The target is dihydroneopterin aldolase from Archaea.

Target sequence: MDKIILQECSFQAHIGVSDDERNTKQEILIDIELHTDITKAAESDNIDDTINYSAVHSLIKEKIDEKPYKLLETLAEELVTTLFTQFSVEKVTIRVMKSLPKKNIKYAAVEIERAK

Starting nanobody, numbered sequentially along the chain: QVQLVESGGGSVQAGGSLRLSCAASGNTVSNYNVGWFRQAPGKEREGVAALLTGAGVTYYADSVKGRFTVSLDNAKNTVYLQMNSLKPEDTALYYCAAIELGKLDNPLGERSYDYWGQGTQVTVSA

All structures and outcomes here are computed predictions, and none has been measured in an experiment.

## Candidate 1

How does N to Q at position 33, in CDR1, compare with the starting design in predicted affinity?

It falls short. The binder's N33 only grazes target Q86, while the longer Q33 packs against it and hydrogen-bonds to its backbone. However, binder G102 loses its backbone hydrogen bond with Q86, and binder Y59, though now touching target S58, loses its bond to target A55. These losses may outweigh the gain, and the starting design remains the current lead.

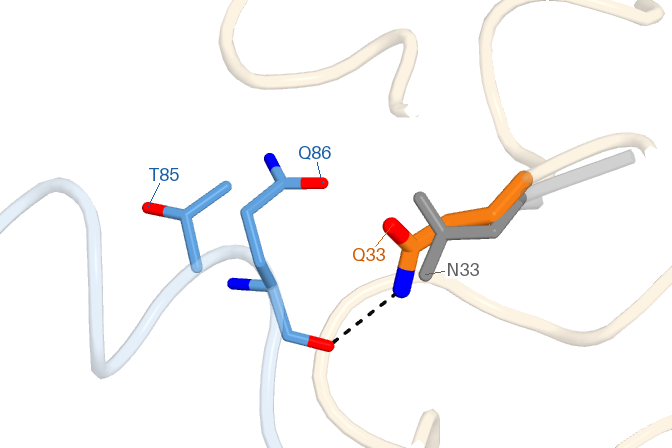
N to Q at position 33 near target T85 and Q86, with the old side chain gray, the new one orange and target residues blue. Here and below, any dashes link polar atoms that lie close in one sampled model; the text follows the consensus of the predictions, so the two can differ.

## Candidate 2

After R to Y at position 111, in CDR3, is the binder predicted to attach better?

No, it attaches far less well. R111 lies near the like-charged target K40, but it rests against N46 and D48 and forms a salt bridge with D49. The variant has no reliable pose, perhaps because neutral tyrosine cannot pair with that acidic patch.

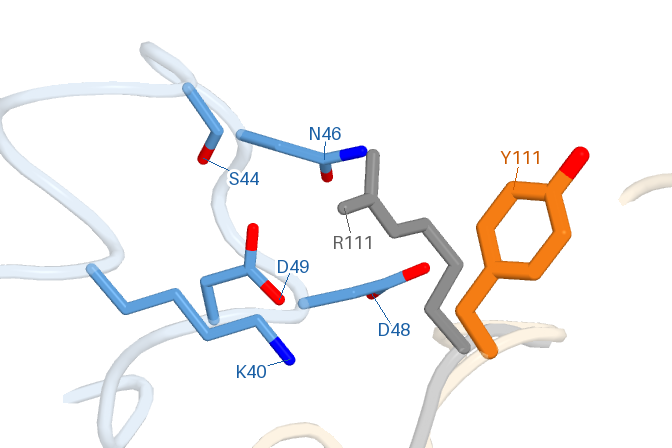
R to Y at position 111, with target K40, N46, D48 and D49.

## Candidate 3

Does Y to M at position 59, in CDR2, favour or disfavour predicted binding?

It does neither. The binder's Y59 packs on target A55 and hydrogen-bonds to its backbone. Methionine gives up that bond but lies against target A55, S58 and L59, and binder L52 and V57 also meet target L59. The added packing may offset the lost bond, and the mutation is not kept.

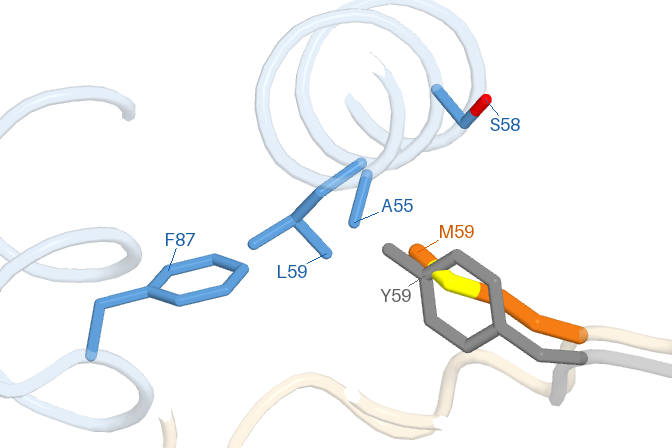
Y to M at position 59, with target A55, S58 and L59.

## Candidate 4

Is predicted binding enhanced by Y to S at position 59?

No, it is greatly diminished, and no dependable pose emerges. Serine retains a hydroxyl but is probably too short to reach target A55 as tyrosine does. Since methionine is tolerated, reach and packing seem to matter more than a hydroxyl.

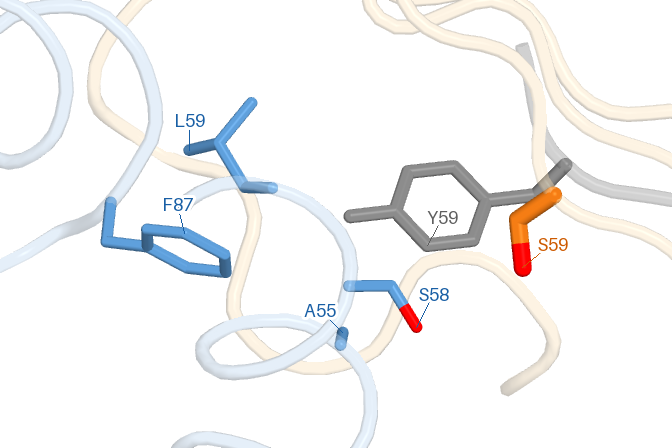
Y to S at position 59, with target A55, S58 and L59.

## Candidate 5

Does L to I at position 104, in CDR3, make a stronger or weaker binder in the predictions?

Neither, it is about on par with the current lead. Both residues form backbone hydrogen bonds with target Q86 and S88. Isoleucine adds contact with target F87, and binder K103 gains a backbone bond with Q86, without a clear benefit. L104 stays.

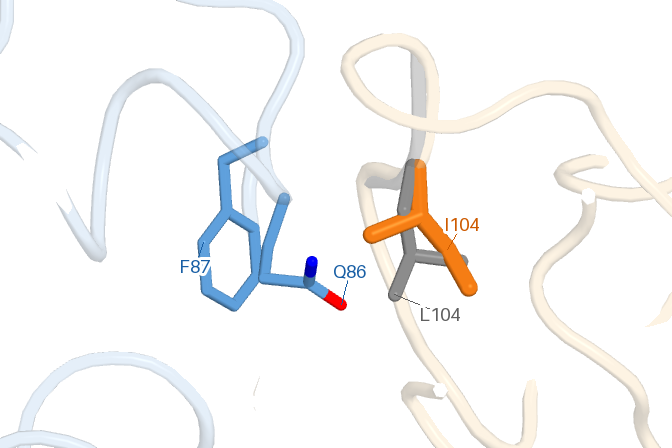
L to I at position 104, with target Q86 and F87.

## Candidate 6

How does L to H at position 104 compare with the current lead in predicted affinity?

It falls far short and cannot be placed on the target with confidence. Although L104 bonds to target Q86 and S88 through its backbone, the side chain evidently matters. An aliphatic group may hold the loop in place beside target F87 better than a polar ring does.

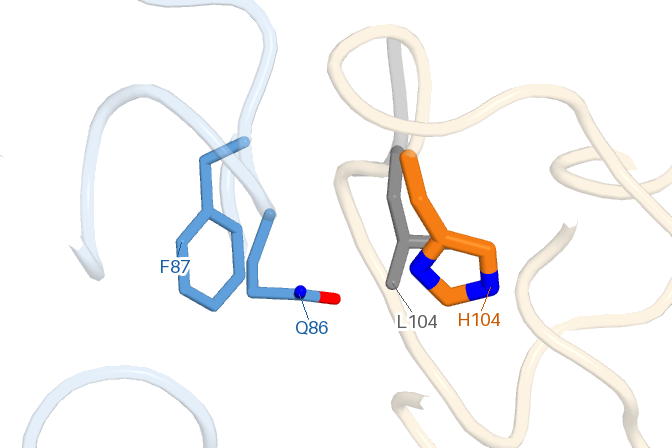
L to H at position 104, with target Q86 and F87.

## Candidate 7

After L to I at position 101, in CDR3, is the binder expected to attach better?

No, it attaches far less well, with no trustworthy pose. L101 merely brushes target T85 and Q86, so its contacts do not explain the drop. One possibility is that branching close to the backbone disturbs the loop carrying the adjacent G102.

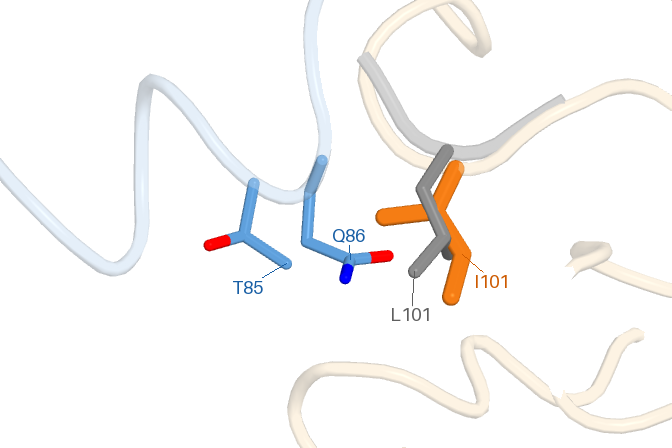
L to I at position 101, with target T85 and Q86.

## Candidate 8

Does P to M at position 107, in CDR3, favour or disfavour modelled binding?

It strongly disfavours binding. P107 sits against target A55, whereas the variant finds no convincing pose. Proline restricts the backbone, so a long, flexible methionine may cost both the loop's shape and a close fit.

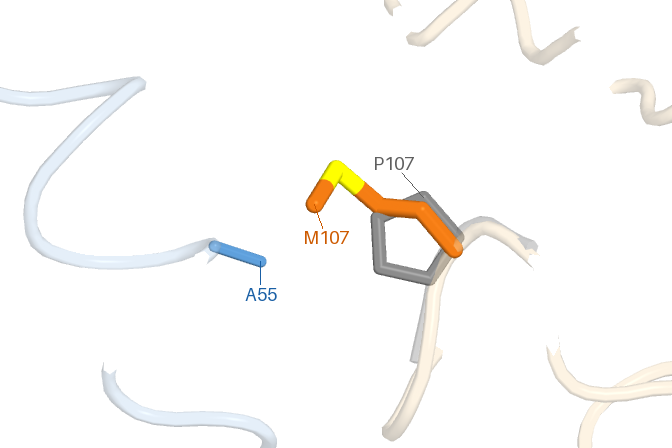
P to M at position 107 near target A55, with the variant laid onto the earlier design's pose.

## Candidate 9

Is predicted binding enhanced by D to R at position 105, in CDR3?

Yes, it is enhanced. D105 packs on target T50 and I51, shares a backbone hydrogen bond with N52 and hydrogen-bonds to S88. Arginine loses the S88 bond, keeps the rest and extends to target D49, while binder V57 picks up target L59. A positive charge plausibly suits the acidic D48 and D49 better, although no salt bridge from R105 appears. This candidate becomes the current lead.

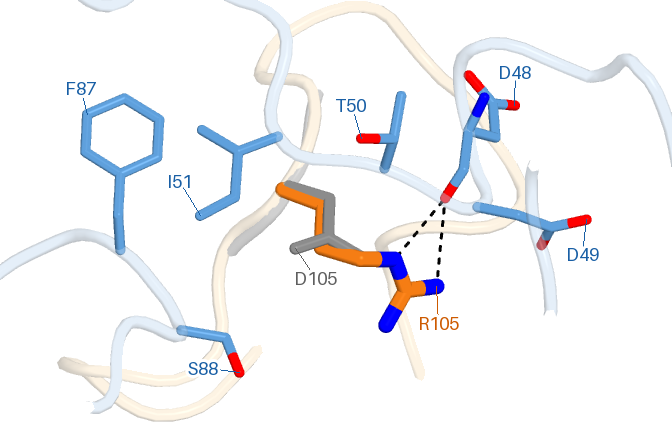
D to R at position 105, with target D48, D49, T50, I51 and S88.

## Candidate 10

Does V to I at position 29, in CDR1, make a stronger or weaker predicted binder?

Neither, it is about level with the current lead. Neither residue makes lasting contact with the target, so the extra carbon seems to have little to act on. V29 stays.

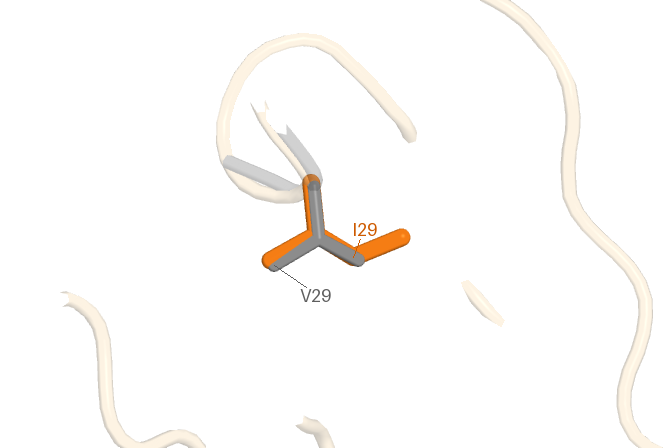
V to I at position 29, with no target residue close enough to be drawn.

## Candidate 11

How does G to L at position 102, in CDR3, compare with the current lead in expected affinity?

It falls far short, and its placement is uncertain. In the starting design, G102 makes backbone hydrogen bonds with target T85, Q86 and S88. Such a close approach probably depends on glycine's small size and backbone freedom, both of which leucine lacks.

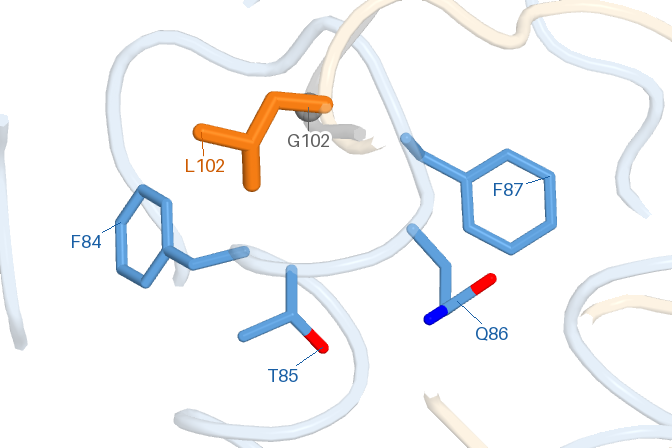
G to L at position 102, with target F84, T85, Q86 and F87.

## Candidate 12

After A to H at position 55, in CDR2, is the binder predicted to attach better?

No, it attaches less well. The binder's A55 packs on target Q86. Histidine keeps that contact and adds T82, while binder L52 gains target L59. These additions do not explain the decline, though a bulky, polar ring may be costly to accommodate here.

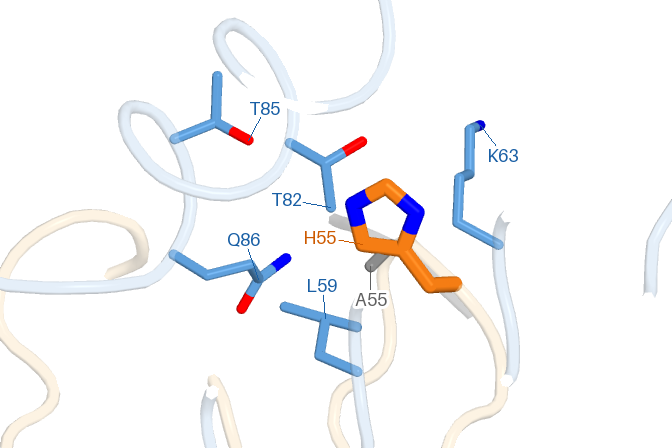
A to H at position 55, with target L59, K63, T82 and Q86.

## Candidate 13

Does A to P at position 55 favour or disfavour computed binding?

It does neither. Like histidine, proline adds target T82 to alanine's contact with Q86. Their different outcomes suggest that staying compact and nonpolar matters more than reaching T82. The binder keeps A55.

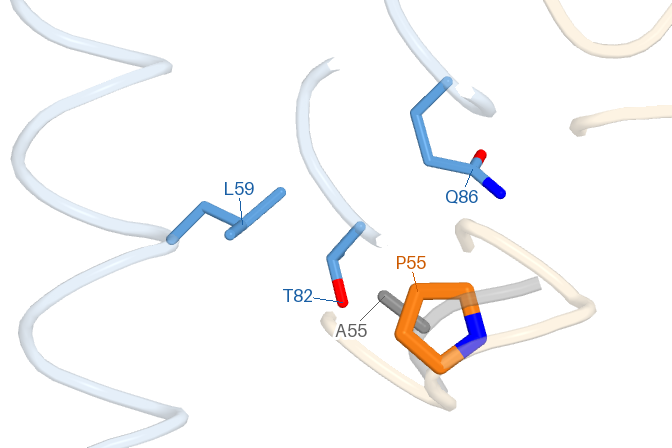
A to P at position 55, with target L59, T82 and Q86.

## Candidate 14

Is predicted binding enhanced by R to E at position 105?

No, it is diminished. Glutamate retains the packing on target T50 and I51 and the backbone bond with N52, but loses arginine's contact with D49. Binder R111 now packs on D49, yet gives up its contact with N46 and its backbone bond to D48. Both acidic residues trail arginine at this position, which supports a preference for positive charge. R105 stays.

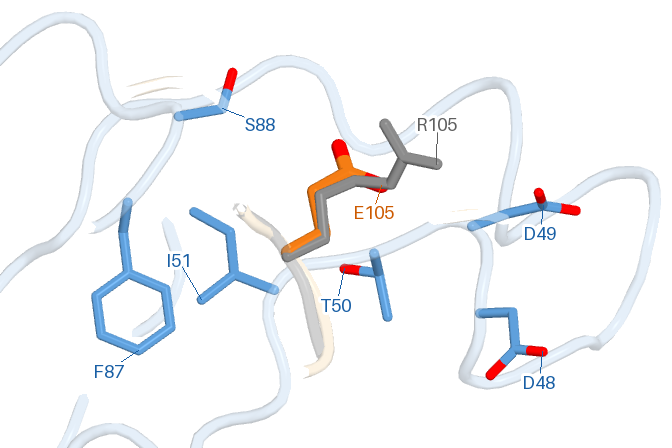
R to E at position 105, with target D48, D49, T50 and I51.

## Candidate 15

Does Y to W at position 59 make a stronger or weaker binder in the predictions?

It makes a weaker one. Tryptophan rests on target A55 and S58 but lacks tyrosine's hydrogen bond to the A55 backbone. Unlike methionine, it does not pack on target L59, so the broad, rigid ring may lose the bond without enough in return.

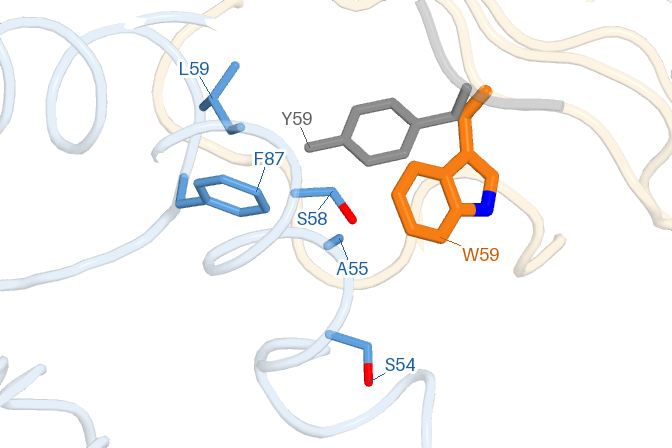
Y to W at position 59, with target A55, S58 and L59.

## Candidate 16

How does Y to M at position 59, now alongside R105, compare with the current lead in predicted affinity?

It outperforms it. Methionine again trades tyrosine's hydrogen bond for packing across target A55, S58 and L59, and binder L52 gains target L59. A flexible, nonpolar chain plausibly suits this helix face. The contacts closely resemble those of candidate 3 and do not explain why the same mutation helps only now. The new current lead carries M59 and R105.

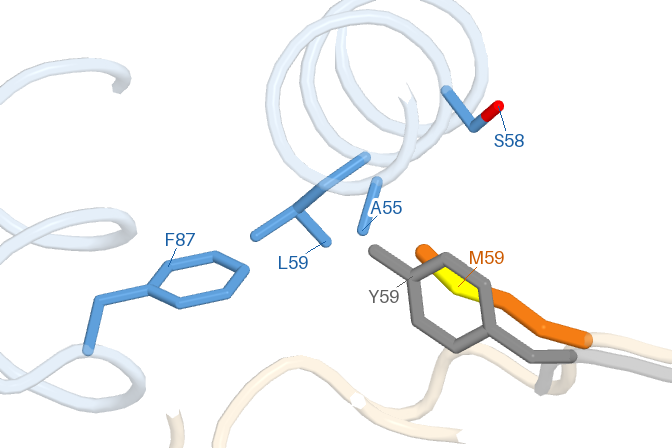
Y to M at position 59, with target A55, S58 and L59.

## Candidate 17

After L to Q at position 101, is the binder expected to attach better?

No, it attaches less well. Glutamine, like leucine, hardly reaches target T85 and Q86, and binder R105 even gains a hydrogen bond to the backbone of target D49. The contacts leave the loss unexplained. Since isoleucine also does poorly, leucine's particular shape may support the loop, and L101 stays.

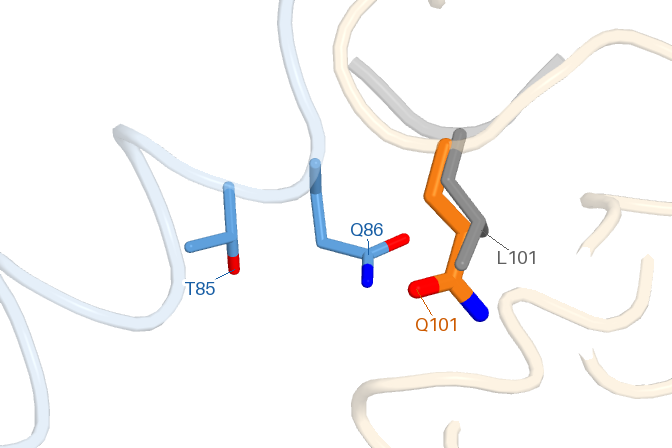
L to Q at position 101, with target T85 and Q86.

## Candidate 18

Does G to F at position 54, in CDR2, favour or disfavour predicted binding?

It favours binding. G54 offers only a backbone hydrogen bond to target Q86. Phenylalanine preserves it and lays its ring against target T81, T82, T85 and Q86. The gain probably comes from covering the threonine methyl groups and neighbouring helix surface, which glycine leaves bare. The mutation is kept.

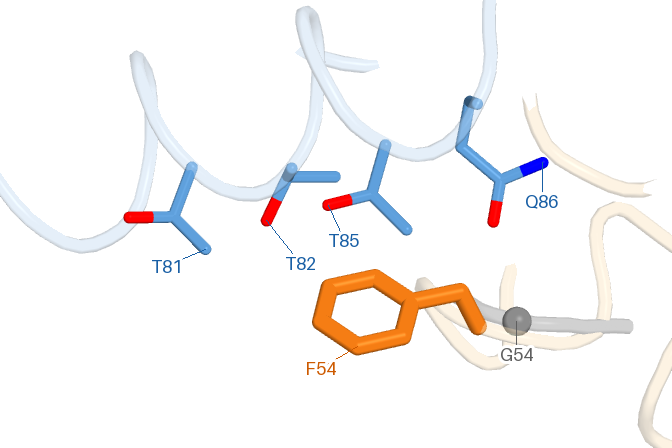
G to F at position 54, with target T81, T82, T85 and Q86.

## What the predictions favour

Candidate 18 is the best design overall and is predicted to bind far better than the start, with a confidently modelled interface. It combines G to F at position 54, Y to M at position 59 and D to R at position 105.

Final sequence: QVQLVESGGGSVQAGGSLRLSCAASGNTVSNYNVGWFRQAPGKEREGVAALLTFAGVTMYADSVKGRFTVSLDNAKNTVYLQMNSLKPEDTALYYCAAIELGKLRNPLGERSYDYWGQGTQVTVSA

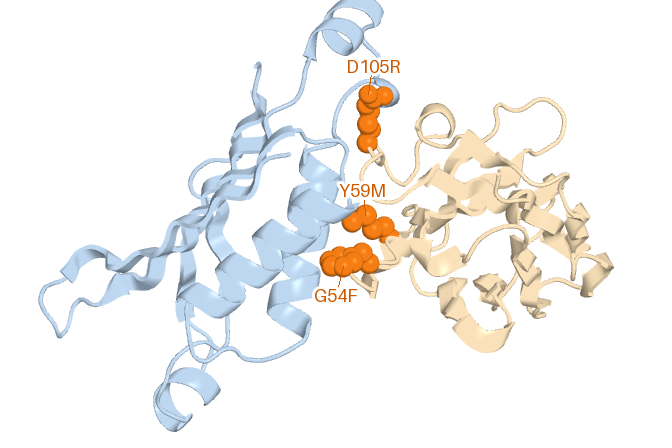
The whole final complex, with the target pale blue, the binder pale orange and side chains that differ from the start as orange spheres.

The modelled interface rests on backbone pairing between CDR3 and the target's T85 to S88 stretch. The predictions favour glycine at binder position 102 and leucine or isoleucine at 104, along with L101 and P107, which probably shape the loop. Near the target's acidic D48 and D49, they favour arginine at binder positions 105 and 111, while binder N106 hydrogen-bonds to target D48 and N52.

In CDR2, the predictions favour nonpolar packing: phenylalanine at 54 over target T81, T82, T85 and Q86, compact alanine or proline at 55, and methionine at 59 against target A55 and L59, at least when R105 is present.

They argue against glutamine at binder position 33, histidine at 55 or 104, serine or tryptophan at 59, isoleucine or glutamine at 101, leucine at 102, an acid at 105, methionine at 107 and tyrosine at 111. Extra contacts alone do not ensure better predicted binding, and the favoured mutations all add packing while preserving their own position's backbone hydrogen bonds, where it has any.